# Mutating a minibinder against a HEPN domain-containing protein

The target is a HEPN domain-containing protein.

Target sequence: MYESQELEFKNIHEAASEIRKIDVSEECVRIMSKKAVFLCIKLHNVRNAVANILKQEMISAKGDATVSQYTVNCAKENTDVLLMGTLSQYLCLISKMRLQGYYMGEKKAEYDAVASDIEKILKPRLQKK

Starting minibinder: NFENELYNKLSKEQQDKLYKELEKIYKERGIKPTFKNGYEALMYFVEDGEMDIVLEIIDKIKQ

Folding the sequences together gives this model.
């Protein structure tokens, strides 16, 4: 018997505390703690182009996302988006959305706003407070 | 992917300058940089949600 136990962490500091017990480097603790905190983020009324990019990038990071079935056939112009993943995956997503915005010219602000909304939600999970 | 295209658009001199700037940030944070090259350094910042820092540096280098 391995004396297994279920653990759930609210933030990276709780995760880091448990990971540090496994005799790993502090660099490993920083990297791994971001993979041990999971959350879902729902965005409302996202334009289809942005929603598709969010889904594509979150899947690429090995998380996932749900969008409306009507996004593909353009029967509606906007969709709610439910994102599912770890802090590590969301951090990658934030960077991807900012890079997309960098190339978008007039629509840059829309992509930056999405990245910032996610960033704001993650902040309590990344800080000691 | 867009990160690779962003990086490869830079000249060799610009890539070297990006590398040094990213390395400096790690050192200022007290993190030992283990980057093998500028692209690896860029991807570490990307994976930590810090693309805004990368883009700001790139825009400054291009000026």
């Amino acid at each position: 018997m391995y004396e297994s136990q279920e653990l759930e962490f609210k933030n990276i500091h709780e995760a880091a505390s448990e990971i540090r017990k496994i005799d790993v480097s502090e660099e490993c603790v920083r990297i791994m703690s971001k993979k041990a905190v999971f959350l879902c983020i729902k965005l409302h009324n996202v334009r289809n182009a942005v929603a598709n990019i969010l889904k594509q990038e979150m899947i690429s990071a090995k998380g996932d996302a749900t969008v409306s079935q009507y996004t593909v056939n353009c029967a509606k112009e906007n969709t709610d988006v439910l994102l599912m993943g770890t802090l590590s995956q969301y951090l990658c997503l934030i960077s991807k959305m900012r890079l997309q915005g960098y190339y978008m010219g007039e629509k840059k602000a829309e992509y930056d706003a999405v990245a910032s909304d996610i960033e704001k939600i993650l902040k309590p999970r990344l800080q000691k407070k | 992917n867009f990160e690779n295209e962003l990086y490869n658009k830079l000249s060799k001199e610009q890539q070297d300058k990006l590398y040094k700037e990213l390395e400096k940030i790690y050192k200022e944070r007290g993190i030992k940089p283990t980057f093998k090259n500028g692209y690896e350094a860029l991807m570490y910042f990307v994976e930590d949600g810090e693309m805004d820092i990368v883009l700001e540096i790139i825009d400054k280098i291009k000026q």

Every structure and effect described here comes from computational prediction rather than measurement.

## Acidic residues on helices 3 and 4

The first trial made the mutation D52→E in the binder's helix 4, where the aspartate rested against the target's R98. It was predicted to be neutral, and the starting design remained the current lead. The longer glutamate still met R98 but also came near the target's E119, so any extra attraction to the arginine may have been offset by repulsion.

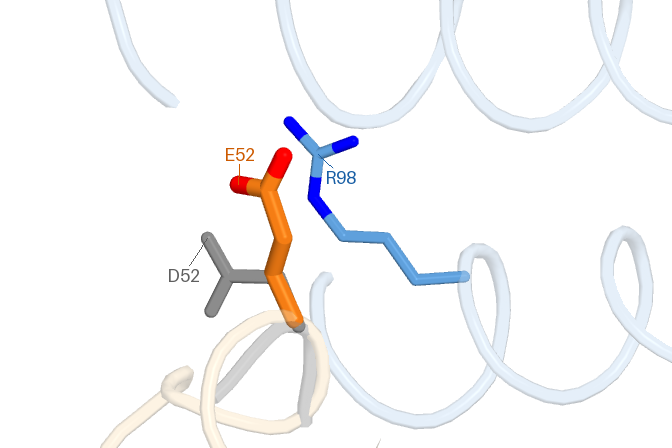
D52→E beside target R98, with the old side chain in gray, the new one in orange and target residues in blue. Dashes in these pictures mark polar contacts in a single prediction; only those that persist from model to model count as bonds in the text.

The second trial paired D52→E with D48→L in helix 3, where D48 formed a salt bridge with the target's K34. The pair scored below the current lead. E52 stayed against R98, while L48 only grazed the target's K34 and L91. Since D52→E had been neutral alone, the lost salt bridge was the likely cost.

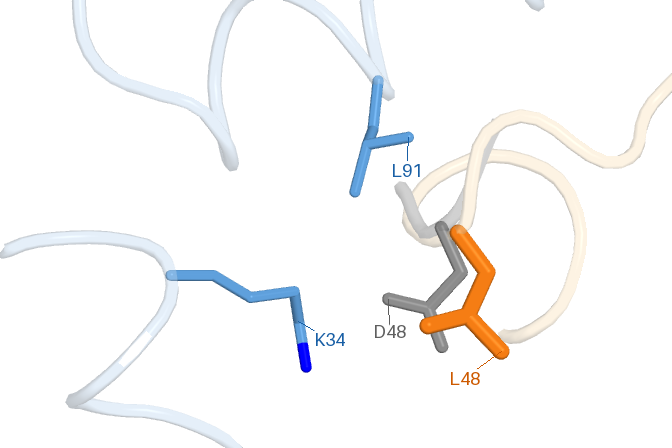
D48→L with target residues K34 and L91.

## Helix 1 and the target's tyrosines

Next came L6→F with D52→I. The binder's L6, in helix 1, lightly brushed the target's L99, Y102 and Y103, and D52 lay against R98. The combination made no appreciable difference in silico and was not kept. F6 settled against L99 and I52 maintained the contact with R98, suggesting that position 52 did not depend on a negative charge.

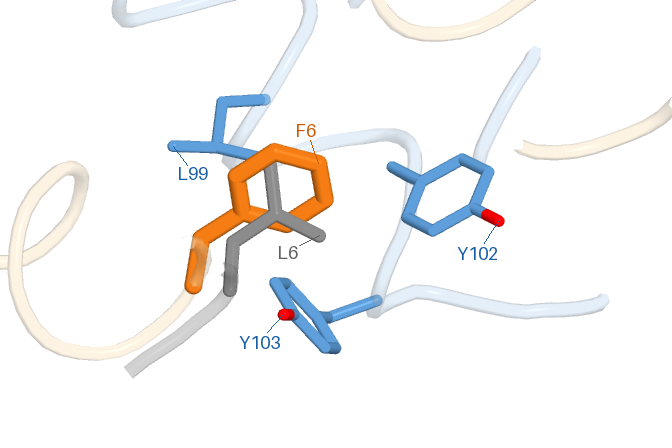
L6→F with target residues L99, Y102 and Y103.

Trial 4 changed the same lightly touching leucine by L6→D and added I25→L in helix 2, which had no lasting contact with the target. This variant was predicted to weaken binding. D6 lay against the target's Y103 and hydrogen-bonded to it, the binder's Y44 reached target R30, and D52 formed a salt bridge with R98. However, the binder's F2 lost Y103, and its E3 lost both packing and a salt bridge with target K96. A charge beside this largely hydrophobic patch may have displaced helix 1, though neither mutation was tested alone.

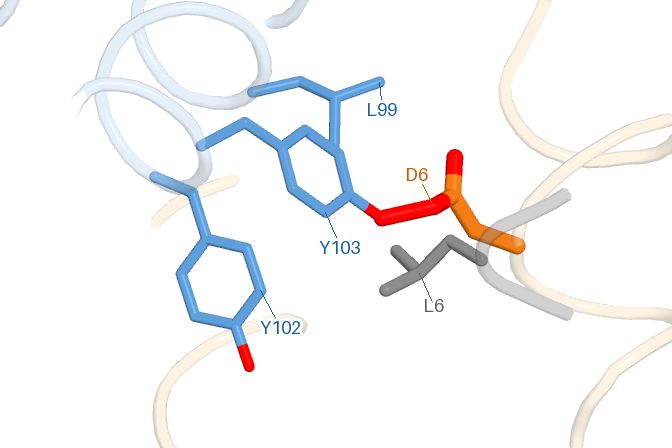
L6→D with target residues L99, Y102 and Y103.

## Around the target's S95

In trial 5, the mutation was V46→L in helix 3. The valine sat against the target's S95 and hydrogen-bonded to it through its backbone. Leucine outperformed it in silico, and this design became the current lead. L46 preserved both interactions and extended to the target's K96, probably covering the hydrocarbon part of the lysine. The gain came even though the binder's E3 stopped packing against K96 and L99, and its M51 drew away from R98.

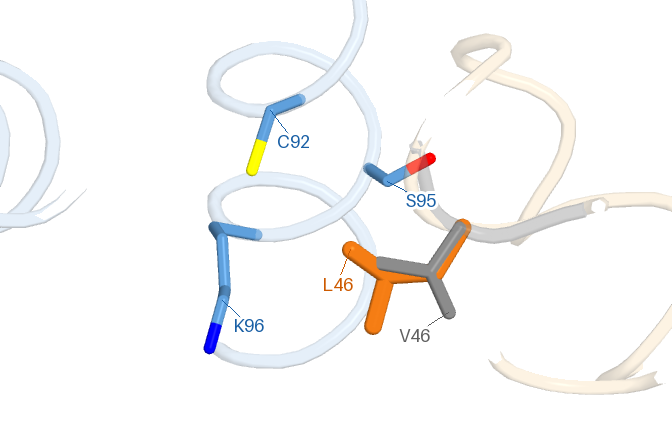
V46→L with target residues C92, S95 and K96.

D48→T and G49→W were then tried together. In the current lead, D48 formed salt bridges with the target's R30 and K34. G49, in the loop between helices 3 and 4, made backbone hydrogen bonds to the backbone of target L91 and to S95. The pair was predicted to be strongly deleterious. No reliable bound arrangement emerged, so there were no new contacts to interpret. Threonine removed a charge, and tryptophan may have crowded a close backbone approach that suited glycine, but their effects could not be separated.

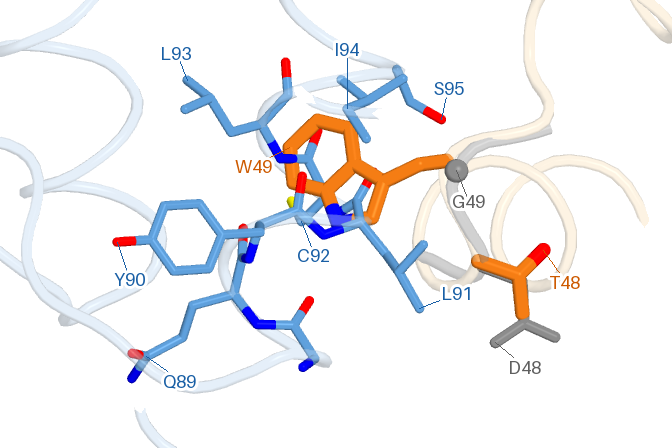
G49→W and D48→T, laid onto the earlier design's pose, with target residues S88 through S95.

## The hydrophobic surface from S95 to Y103

Trial 7 tested L6→F alone, again replacing a leucine that skimmed the target's L99, Y102 and Y103. It scored level with the current lead, which stayed in place. The ring packed against all three residues, so there appeared to be room for it, but fuller contact brought no predicted benefit.

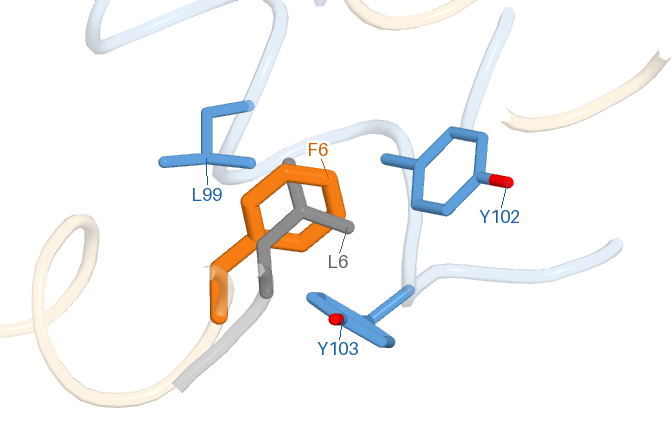
L6→F on its own, with target residues L99, Y102 and Y103.

L46→N followed, at the binder leucine that covered the target's S95 and K96 and bonded to S95 through its backbone. This mutation was expected to reduce affinity. Asparagine retained the hydrogen bond but none of the packing. The binder's E3 regained contact with K96 and L99, while M51 lost L99. Together with the valine comparison, this suggested that position 46 benefited from a nonpolar side chain long enough to reach K96.

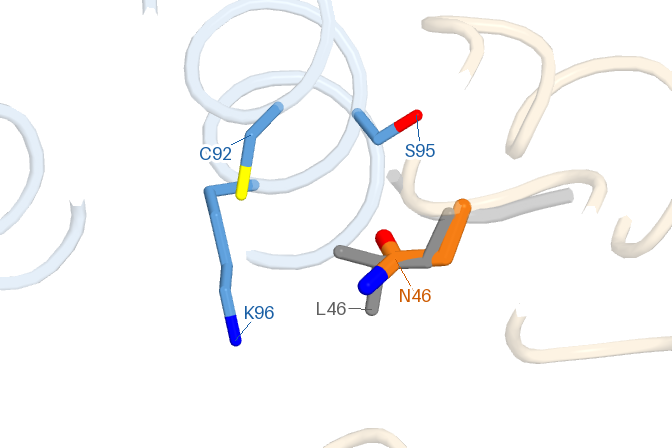
L46→N with target residues C92, S95 and K96.

Trial 9 combined L6→V and L55→V. L6 made only glancing contact with the target's L99, Y102 and Y103, whereas L55, in helix 4, pressed against L99 and Y102. The variant scored far below the current lead, and its placement on the target was too uncertain to read. Valine is shorter than leucine and less favorable in helices, so the pair may have thinned the hydrophobic contact or destabilized the binder.

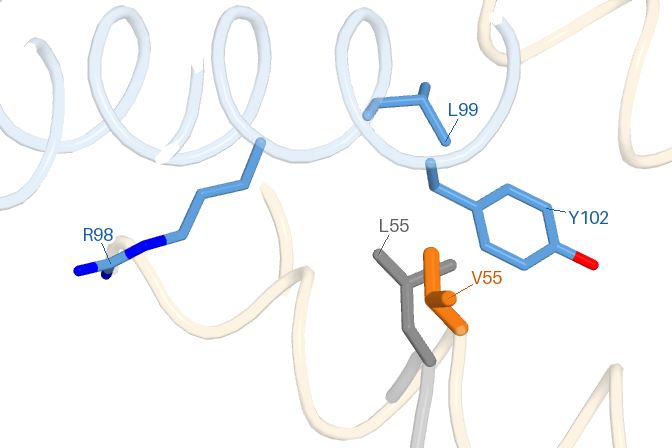
L55→V with target residues R98, L99 and Y102.

The next trial enlarged two helix 4 residues with M51→W and L55→F. M51 lay across the target's S95 and L99 and made a backbone hydrogen bond to S95, while L55 touched L99 and Y102. Binding was predicted to weaken sharply. W51 packed against S95 and R98 and hydrogen-bonded to target E119, and F55 added R98 to its contacts. But position 51 lost L99, and the backbone hydrogen bonds from binder G49 to L91 and from E50 and position 51 to S95 disappeared. The added bulk probably pushed the loop away from the target.

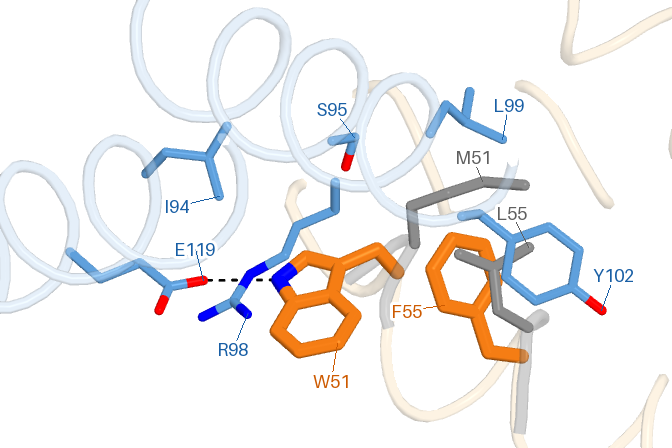
M51→W and L55→F with target residues including S95, R98, L99, Y102 and E119.

Trial 11 made E5→Q in helix 1, where the glutamate just brushed the target's Y103. The predicted effect was neutral, and the mutation was set aside. Glutamine touched Y103 just as faintly, so the charge at this peripheral position seemed to matter little.

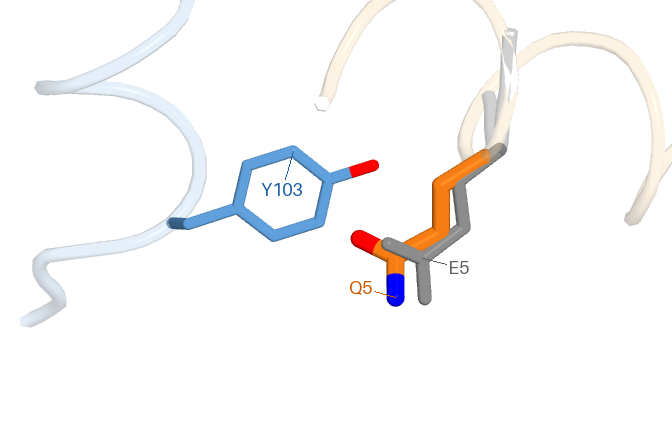
E5→Q with target residue Y103.

M51→Y was then paired with D52→W. The methionine packed against target S95 and L99 and bonded to S95 through its backbone, and the aspartate leaned on R98. This design underperformed the current lead by a wide margin in silico. Y51 touched S95 and R98 and hydrogen-bonded to the arginine, while W52 found no stable partner. The binder's L6 gained contact with Y103, and its Y44 formed hydrogen bonds to the target's E27 and R30.

As in trial 10, though, position 51 lost L99 and the backbone bonds from binder positions 49, 50 and 51 broke. Both variants placed an aromatic ring at 51, making it the likely culprit, although each carried a second mutation.

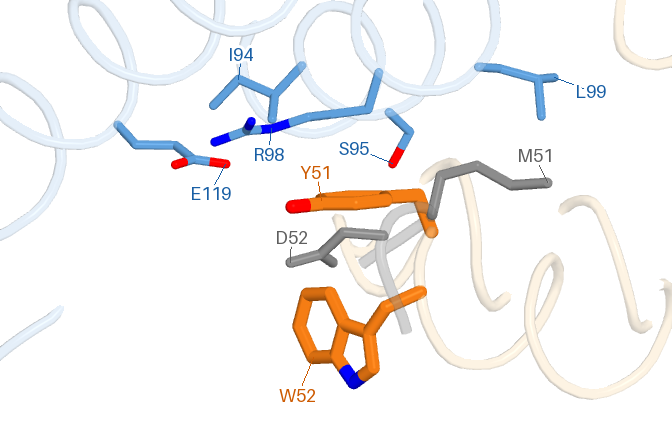
M51→Y and D52→W with target residues including S95, R98, L99 and E119.

## The basic patch at R30 and K34

Trial 13 tested D48→L by itself, replacing the aspartate that bridged to both R30 and K34 on the target. It was predicted to be deleterious. Leucine again made only slight contact with the target's K34 and L91. This supported the reading of trial 2: a hydrophobic side chain apparently could not replace an acid facing these positive charges.

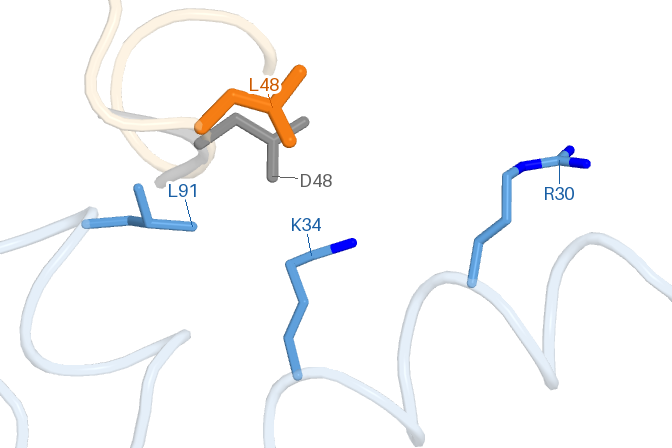
D48→L with target residues R30, K34 and L91.

## Helix 1 and the L99 patch

Near the binder's N terminus, F2→I replaced a ring that lay against the target's L99, Q100 and Y103. Predicted affinity was essentially unchanged, and the current lead stood. Isoleucine touched the same three residues, suggesting that the site needed nonpolar bulk but not necessarily an aromatic ring.

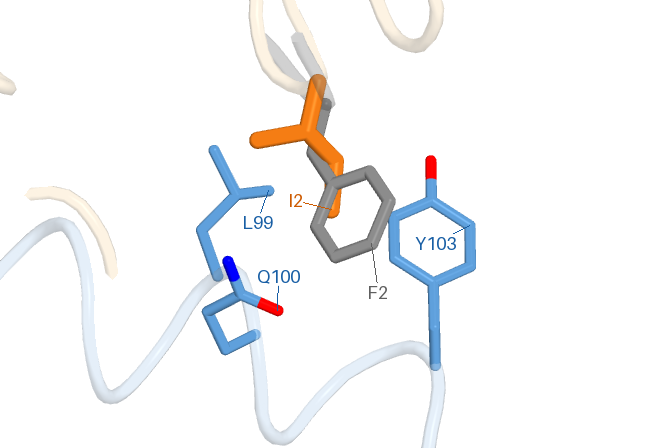
F2→I with target residues L99, Q100 and Y103.

Trial 15 combined F2→M, at that same contact, with E5→M, where the glutamate skimmed Y103. The pair was predicted to strengthen binding and became the current lead, with L46 retained. M2 touched L99, Q100 and Y103 just as phenylalanine had, and M5 had no persistent target contact. These contacts did not explain the gain, and neither mutation could be credited alone.

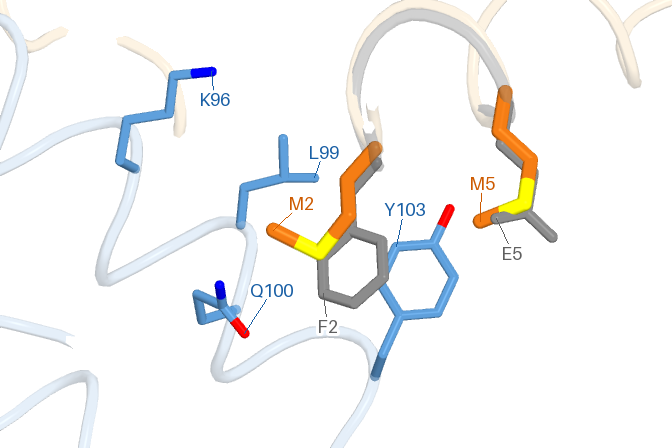
F2→M and E5→M with target residues K96, L99, Q100 and Y103.

L6→K and L55→F came next. In the current lead, L6 now packed against the target's Y102, and L55 against L99 and Y102. The pair was expected to reduce affinity greatly, and no dependable binding pose was predicted. Lysine may have brought a charge into a hydrophobic contact, or phenylalanine may have crowded it. F55 had also appeared in trial 10, but was never tested alone.

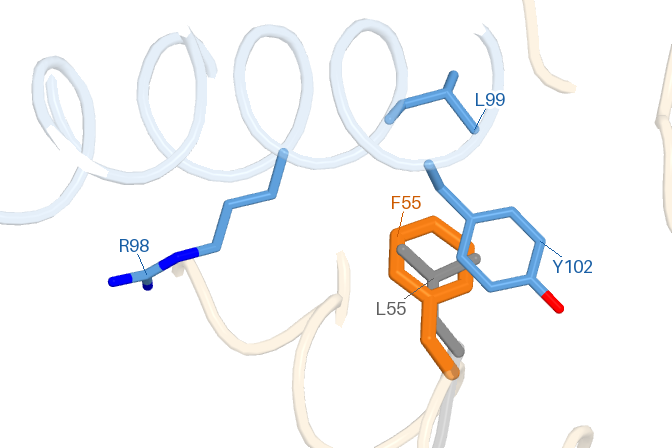
L55→F with target residues R98, L99 and Y102.

Trial 17 made K9→S at a helix 1 position with no sustained target contact. It scored about the same as the current lead and was not carried forward. Serine did not engage the target either, consistent with a position outside the interface. Elsewhere, the binder's G49 gained a backbone hydrogen bond to S95, and D48 lost its salt bridge to R30.

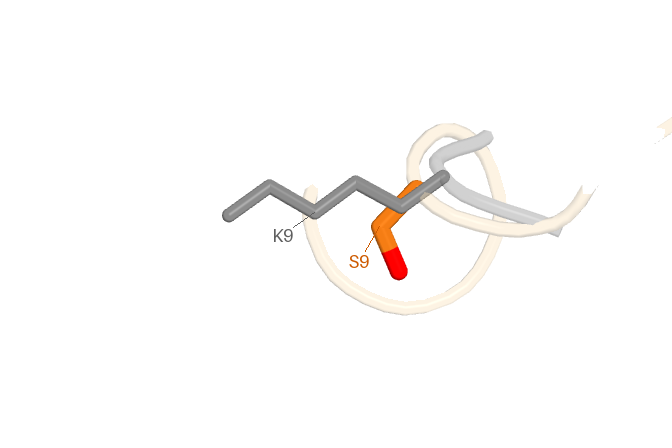
K9→S, with no target residue close enough to be drawn.

## The interface as a whole

The best design came from trial 15 and carried F2→M, E5→M and V46→L. It scored far above the starting design, and its interface was predicted with confidence.

Final sequence: NMENMLYNKLSKEQQDKLYKELEKIYKERGIKPTFKNGYEALMYFLEDGEMDIVLEIIDKIKQ

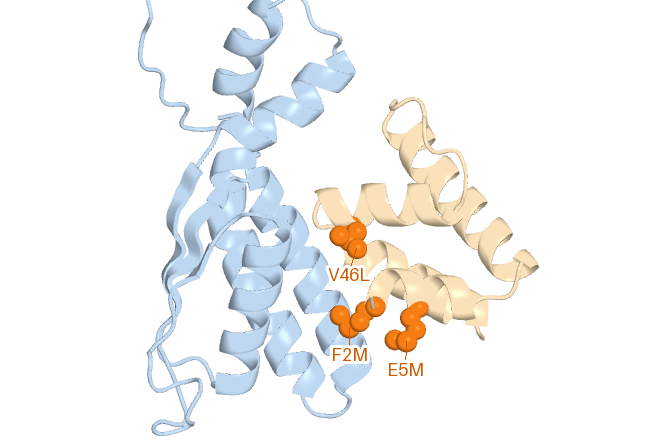
The final complex, with the target in pale blue, the binder in pale orange and the side chains that differ from the start as orange spheres.

The predictions favor a binder whose backbone lies close to the target's L91 and S95, hydrogen-bonding through positions 46, 49, 50 and 51. Around this anchor, they favor leucine at 46 to reach K96, glycine at 49, methionine at 51 and leucine at 55 to cover L99 and Y102. Positions 2 and 6 suit nonpolar side chains, with some freedom of shape. The best design had methionine at both 2 and 5, although the reason for that gain remained unclear.

Among the polar contacts, the clearest preference is for an acid at 48 facing the target's R30 and K34. The binder's E3 also paired with K96, and D59 hydrogen-bonded to Y102, but neither was mutated. Position 52 tolerated glutamate or isoleucine, and position 9 tolerated serine.

The predictions argue against a small polar residue at 46 or removal of the charge at 48. With less certainty, because these changes came in pairs, they also disfavor large rings at 49, 51 and 55, charges at 6, and shortening both leucines at 6 and 55. New side-chain contacts did not appear to compensate for losing the backbone hydrogen bonds to L91 and S95.